Mutations in a minibinder against a GntR-type helix-turn-helix protein

The target was a bacterial protein containing a GntR-type helix-turn-helix domain, a fold commonly found in transcriptional regulators.

Target sequence: MKFDETKPIYLQIKEEIENAIISGALKEDEVIPSIRVLAQQYKLNPQTVSNAVSELLNEGYLYKKRGIGMFVQSGSKQKLKKRRSEEFRQKDLKKVILKSRSLGIERDDLIEIIDSLYLKEY

The binder was a helical miniprotein of 66 residues.

Starting sequence: SPEEEEEIREIYRKGEEMVKDAELGLISPFEVYIYMATVEMYWGDNPEAMEILREIKRRLEEIAEQ

The two are predicted to dock like this:
Amino acid sequence: MKFDETKPIYLQIKEEIENAIISGALKEDEVIPSIRVLAQQYKLNPQTVSNAVSELLNEGYLYKKRGIGMFVQSGSKQKLKKRRSEEFRQKDLKKVILKSRSLGIERDDLIEIIDSLYLKEY
Amino acid sequence: SPEEEEEIREIYRKGEEMVKDAELGLISPFEVYIYMATVEMYWGDNPEAMEILREIKRRLEEIAEQ
């Protein structure tokens, strides 16, 4: 298992689908793989995948077309990017920066690291 | 066709970017598998596309072995 044991599995699956929308692996107004395909390929309980998809449907990031499947709602990439960026800033980024300070990493050293990583190509 | 060739190059480029990010731990391999399932839905009859997916799968399996 590659899932974080401190969180319900269905929330982690939901986040991975959100990540795929943000990255463009799932394109807006295109059909997504079915619940069965997703569950079978990753050996997940279909109900767990269904729970994740159901939340995304209820939140308006996905929509159904009768007899065809599920699609990414237009505008979802931008909305998710904004929401996930704000959550990351308030929780993870803040925590890491405060920890760096407690370990004695200077502000200018942090800025140098940021500049280096932002300029680096993969 | 020229349009198919361009789409195959984009599949390769996007796939390479995603696998590299997964190898670096920047994204989950699960996200890459979602991308692969999407490519297979549209391009499963194209041998070049399926070859790209085979290489992606091989690299993802190496990550799992680590």

The site on the target took in two helical stretches, one from E16 to S23 and another from V37 to Y42, along with the loop between them, which includes A25, L26, E30, V31 and P33. The binder faced it with its first two helices and their connecting loop. All structures here were computed, and every change in binding is a model's assessment of the predicted interface, not a measurement. Each design was made from the best design so far and compared with it, and mutations always refer to the binder.

The first design, M41Q, was predicted to bind more weakly than the start. The methionine, in the binder's second helix, had rested against target V31, I32 and P33. With glutamine there, the binder could not be placed reliably, so the loss of a nonpolar contact is only a possible explanation. The starting design was kept.

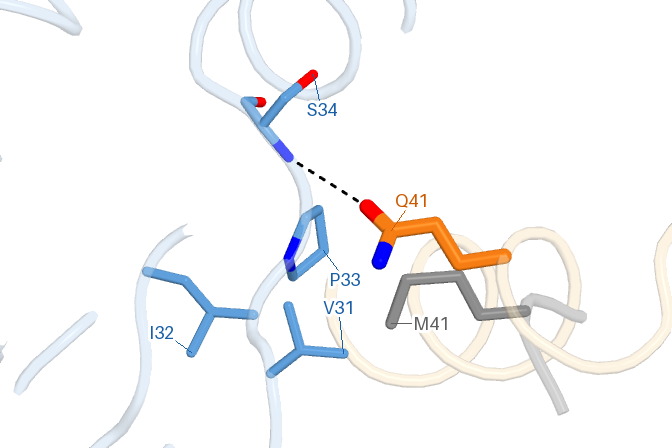
M41Q beside target V31, I32, P33 and S34, with the old side chain in gray, the new one in orange and the target's residues in blue. Each close-up shows one of several predicted models, with close polar atoms joined by dashes; the text counts only contacts that most of the models share.

E31D+Y33V+I34V was predicted to diminish binding and was dropped. In the binder's second helix, E31 had touched target N19 and A20 and hydrogen-bonded to S23, Y33 had lain against target Q41 and Y42, and I34 had nestled among target I17, A20 and L26. All three replacements were shorter and may have fallen short of these partners, but there was no dependable model of the complex to show which mattered.

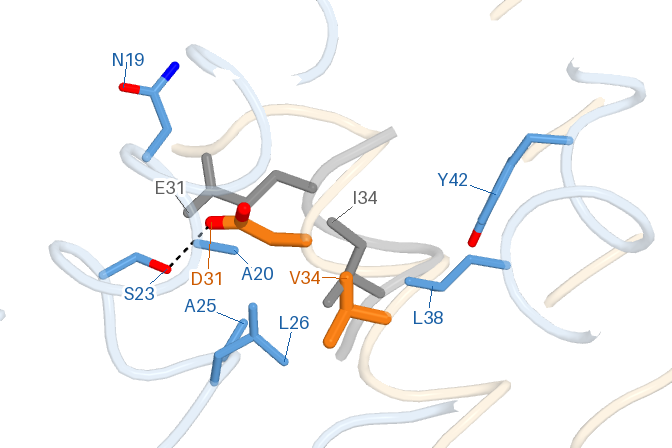
I34V and E31D, with target residues including N19, A20, S23 and L26.

For E31V+Y33D+M41Q, the predicted effect was positive. Binder V31 kept the contact with target N19 and A20, giving up the hydrogen bond to S23 but also removing a negative charge from beside target E16. Binder D33 still met target Y42, while binder Q41 only grazed target V31. Elsewhere, binder S28 gained a hydrogen bond to target E16, and binder I34 reached target L38. Relief of charge repulsion is a plausible reason, though no single mutation can be credited. All three were carried forward, including M41Q, which had been unfavorable alone.

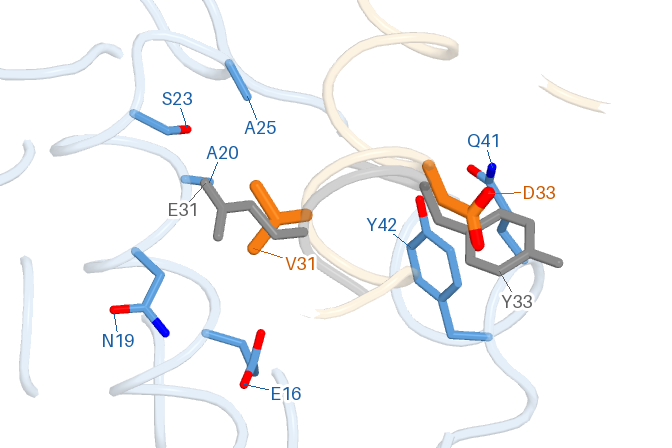
E31V and Y33D, with target residues including E16, N19, A20, Q41 and Y42.

S28N was predicted to bind much more weakly and was set aside. This serine, in the loop before the binder's second helix, supplied the newly gained hydrogen bond to target E16. Asparagine can also donate hydrogen bonds, but its greater reach and different geometry may not have suited the spot. Its own contacts were too uncertain to read.

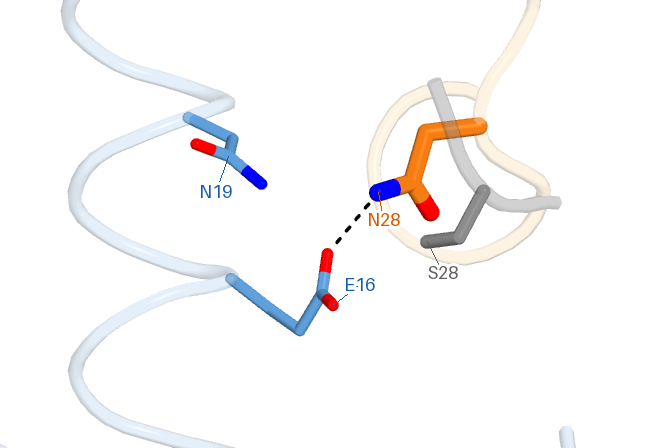
S28N beside target E16 and N19.

Y35E had a strongly negative predicted effect, so the tyrosine stayed. From the binder's second helix, its ring had covered target A25, and without it the model found no convincing arrangement of the two proteins. A charged carboxylate was probably a poor substitute for an aromatic surface against the alanine's methyl group.

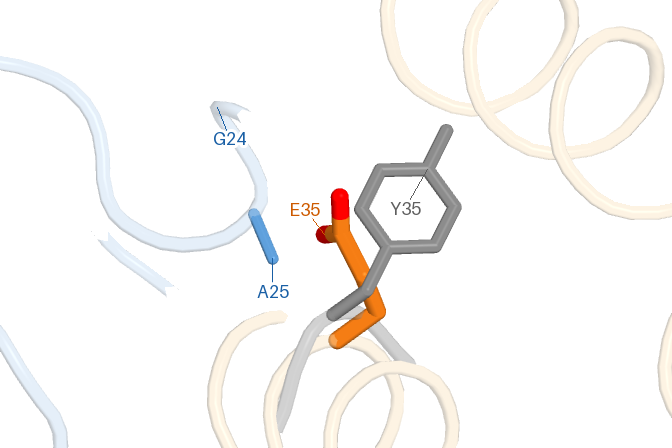
Y35E beside target G24 and A25.

L26R was predicted to diminish binding sharply and was discarded. Binder L26, in the loop between the first two helices, had only brushed target Y122, and the arginine variant could not be positioned with confidence. So slight a contact does not explain so large a change.

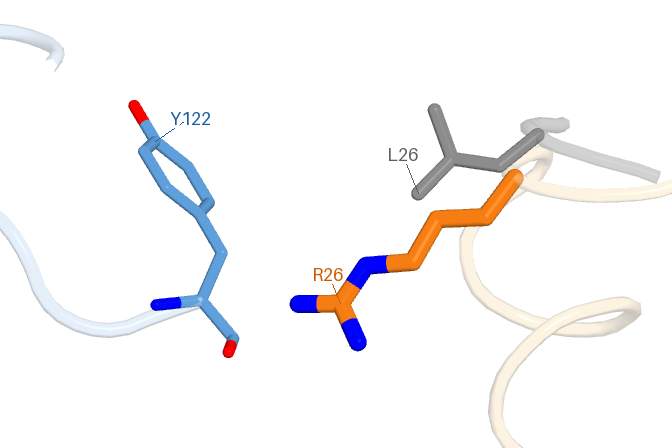
L26R beside target Y122.

T38A was predicted to boost binding. The threonine, in the binder's second helix, had pressed against target P33, whereas alanine sat lightly near target A25, L26 and P33. A backbone hydrogen bond also appeared between binder D33 and target Q41. A smaller side chain with no hydroxyl may have let the helix settle better against this nonpolar patch. This became the best design so far.

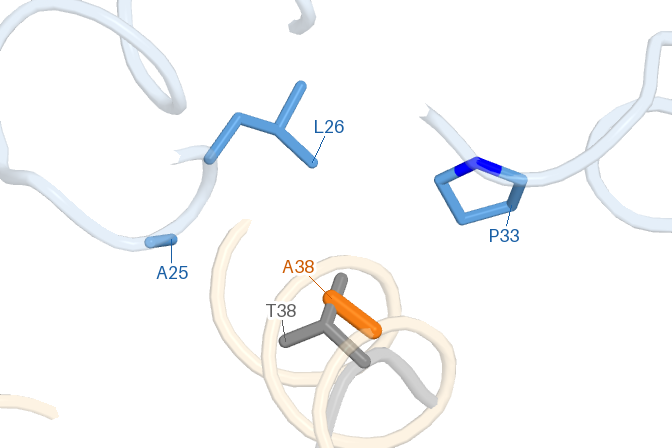
T38A among target A25, L26 and P33.

With V31I, the binder was predicted to bind far more weakly. Binder V31 had fitted against target N19 and A20, and isoleucine, just one carbon larger, left the complex poorly defined. As both residues are hydrophobic and branched, the result suggests a close requirement for shape at this point on the target helix. Valine was retained.

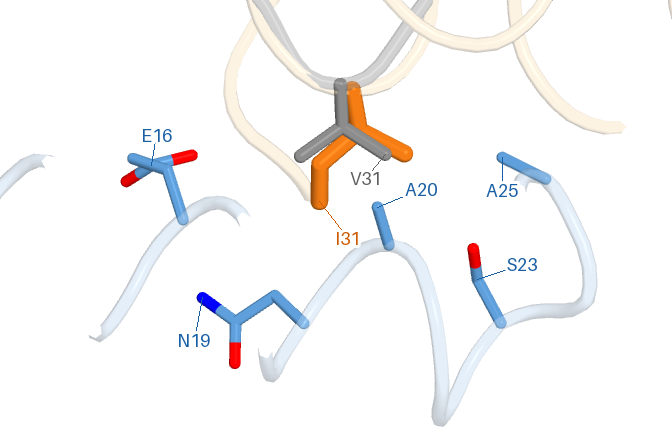
V31I with target E16, N19, A20, S23 and A25.

L24V left predicted binding essentially unchanged. Either side chain, at the end of the binder's first helix, lay against target Y122, suggesting that a smaller hydrophobic residue served about as well. Binder F30 gained contact with target L44, binder A38 with target P33, and binder D33 formed a backbone hydrogen bond with target Y42, but these additions brought no clear benefit. Leucine stayed.

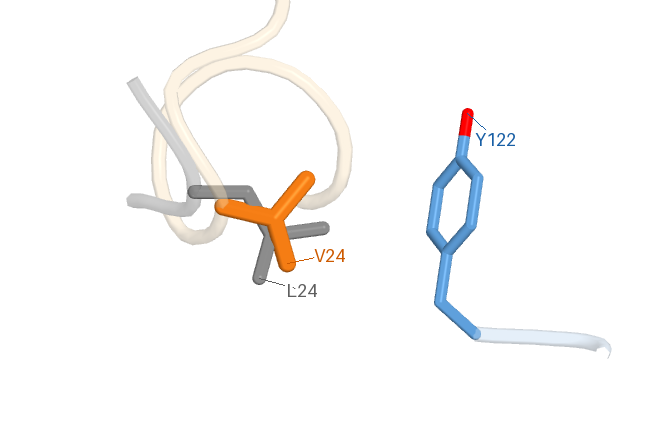
L24V beside target Y122.

D33A+Y42R was predicted to bind more tightly. In the second helix, binder A33 kept the backbone hydrogen bond with target Q41 and now rested against target Y42. Binder Y42 had contacted target E30 and V31 and hydrogen-bonded to the latter's backbone; the arginine instead formed a salt bridge with E30. Binder A38 closed in on target P33, while binder Q41 lost a hydrogen bond to the backbone of target V31. The new charge pair, the removal of an acid from beside an aromatic ring, or alanine's preference for helices could each have helped. Both mutations were carried forward.

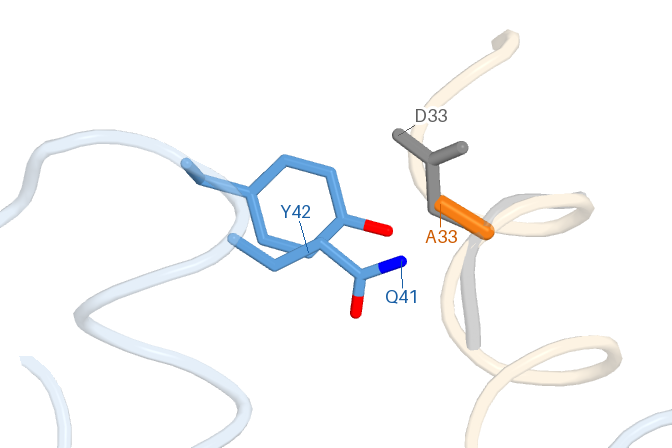
D33A beside target Q41 and Y42.

The predicted effect of F30M+I34R was strongly negative, and neither mutation was kept. Binder F30 had lain against target M1, E16 and Y42, and binder I34 against target I17, A20 and L26. The variant had no trustworthy placement. Putting a long, charged arginine into that hydrophobic cluster was probably costly, although its effect cannot be separated from the loss of the ring.

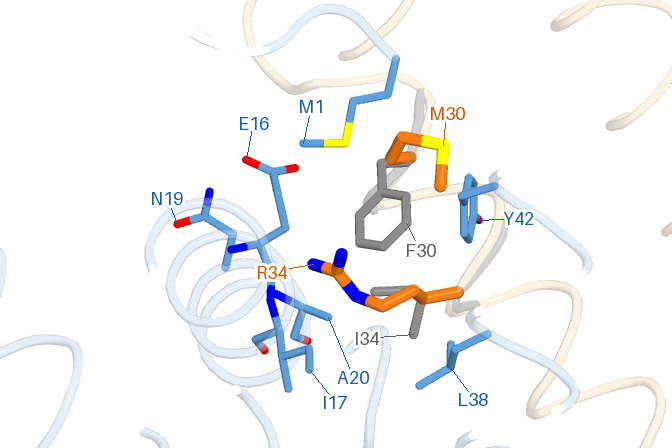
I34R and F30M, laid onto the earlier design's pose, with target residues including M1, E16, I17, A20 and Y42.

Q41M+E48R was predicted to bind more weakly and was not adopted. Methionine at binder position 41 restored the contacts with target V31, I32 and P33, which glutamine only skimmed. Position 48, in the binder's third helix, made no consistent contact with the target before or after. The contacts do not explain the outcome, and either mutation could have been responsible.

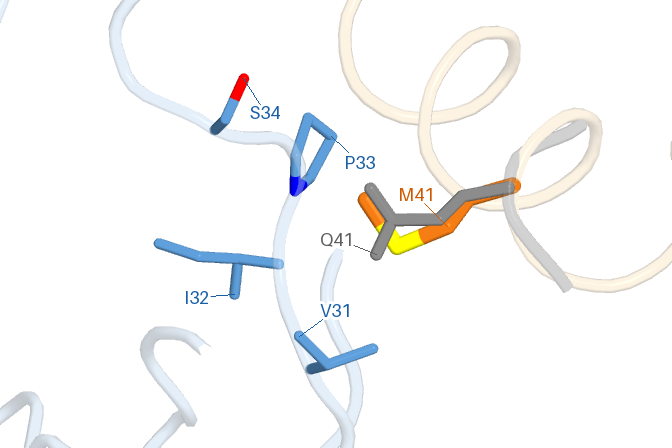
Q41M beside target V31, I32, P33 and S34.

E7I+V31P+A38L was predicted to diminish binding greatly and was dropped. E7, in the binder's first helix, had scarcely reached target K27, whereas binder V31 sat against target N19 and A20 and binder A38 against target P33. Proline may have distorted the second helix, and leucine may have crowded a position where shrinking the side chain had helped. The modelled complex was too uncertain to confirm either idea.

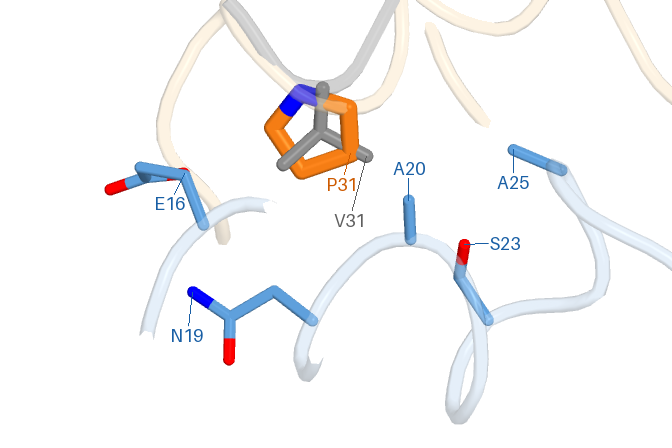
V31P with target E16, N19, A20, S23 and A25.

F30L+A37P was predicted to bind much more weakly. Binder L30 touched target M1 and F3 and kept a backbone hydrogen bond with target Y42, but lacked the ring's packing against E16 and Y42. Binder P37 kept alanine's contact with target P33 and added V37, and binder I34 gained target E16 and Y42. Meanwhile, binder M18 lost target A25, binder V31 lost target N19, and binder S28 lost its hydrogen bond to target E16. Such scattered changes suggest a shifted interface, perhaps from a proline within the second helix. The pair was discarded.

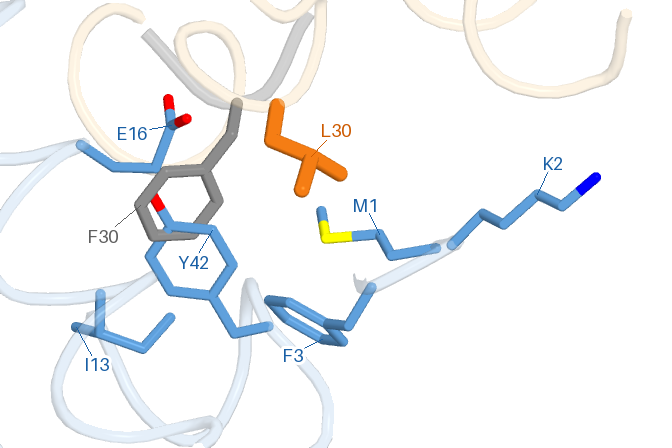
F30L with target M1, K2, F3, I13, E16 and Y42.

F30L alone had a negative predicted effect, though a smaller one than with A37P. Leucine stayed against target M1 and Y42 but lost the contact with E16 and the backbone hydrogen bond with Y42. Binder S28 again lost its bond to target E16, binder A33 parted from target Y42, and binder I34 exchanged target I17 for Y42. The broad phenylalanine ring appeared to help seat its neighbors, and it was retained.

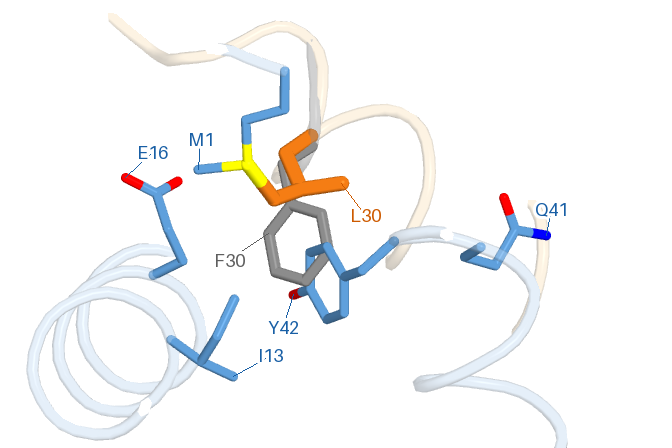
F30L with target M1, I13, E16, Q41 and Y42.

E7Q+V31M was predicted to diminish binding markedly and was set aside. Binder Q7 lost the glancing contact with target K27, while binder M31 met target N19 and A20 as valine had. Binder F30 gained target I13, and binder K14 slipped off target G24. These modest changes hardly account for the outcome. A poor fit of methionine would agree with the V31I result, but it was not tested alone.

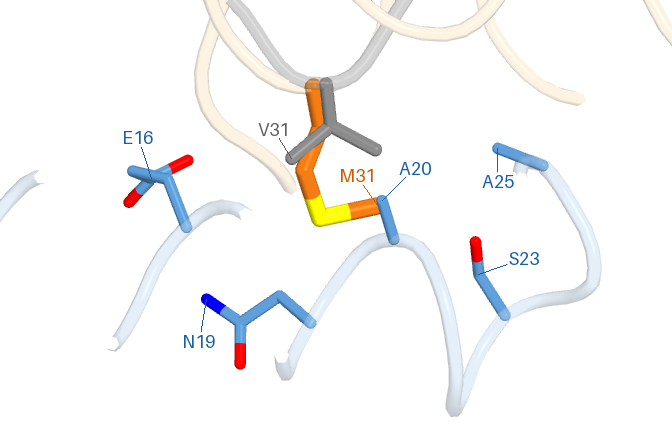
V31M with target E16, N19, A20, S23 and A25.

For K14T, the predicted effect was negative. From the binder's first helix, the lysine had hydrogen-bonded to the backbone of target S23 and lain along G24. Threonine made only faint contact with G24 and was probably too short to reach the backbone at the end of that target helix. Lysine stayed.

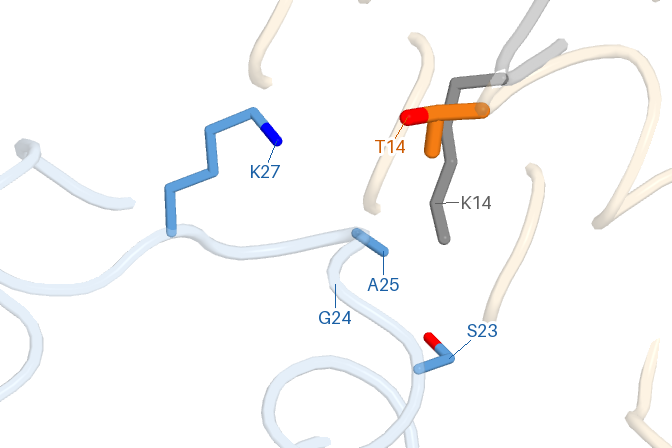
K14T with target S23, G24, A25 and K27.

M18L was predicted to bind more tightly and was carried forward. Both side chains, in the binder's first helix, rested on target A25, so the contacts alone do not explain the gain. Leucine is less flexible than methionine and may have offered a better-defined surface to the same partner.

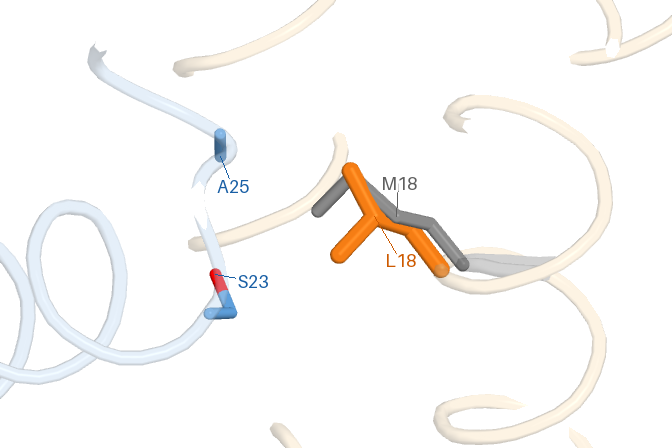
M18L beside target S23 and A25.

R42F was predicted to diminish binding. Phenylalanine at this position in the second helix lay against target V31 but could not replace the arginine's salt bridge with target E30. Charge pairing seemed to be worth more here than an aromatic contact, and arginine was kept.

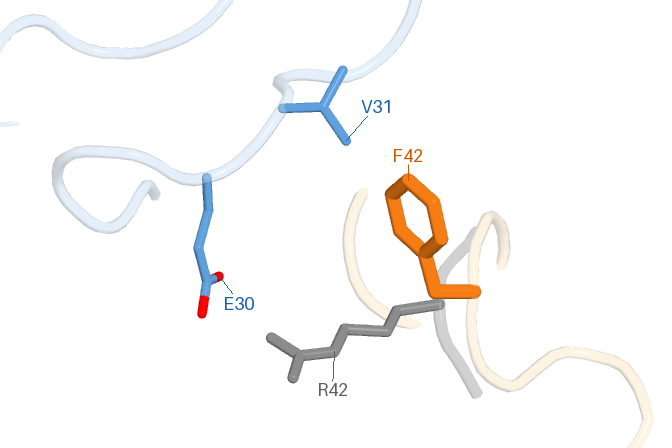
R42F beside target E30 and V31.

The best design overall was the one that introduced M18L. It differed from the start by M18L+E31V+Y33A+T38A+M41Q+Y42R and was predicted to bind far more tightly, with a confidently modelled interface.

Final sequence: SPEEEEEIREIYRKGEELVKDAELGLISPFVVAIYMAAVEQRWGDNPEAMEILREIKRRLEEIAEQ

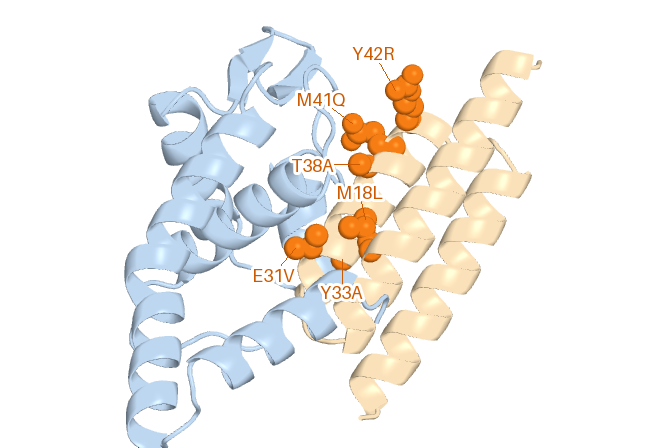
The whole final complex, with the target in pale blue, the binder in pale orange and the side chains that differ from the start as orange spheres.

The predictions favored a largely nonpolar face on the binder's second helix. Position 30 did best as phenylalanine against target M1, E16 and Y42, position 31 as valine against target N19 and A20, and position 35 as tyrosine over target A25. Isoleucine at 34 met target I17, A20 and L26, although its alternatives were tried only alongside other mutations. Alanines at binder positions 33, 37 and 38 lay against target Y42 and P33, with the clearest evidence for a small residue at 38. From the first helix, leucine was preferred at 18, while 24 accepted leucine or valine. Binder position 41 gave no simple rule.

Around that face, the predictions favored specific polar partners: lysine at binder position 14 for the backbone of target S23, serine at 28 for target E16, and arginine at 42 for target E30. They argued against glutamate at binder position 35, arginine at 26, and even conservative swaps at 28, 30 and 31. On the weaker evidence of combined mutations, they also disfavored an acid at 31 near target E16, arginine at 34, a bulky residue at 38 and proline in the second helix.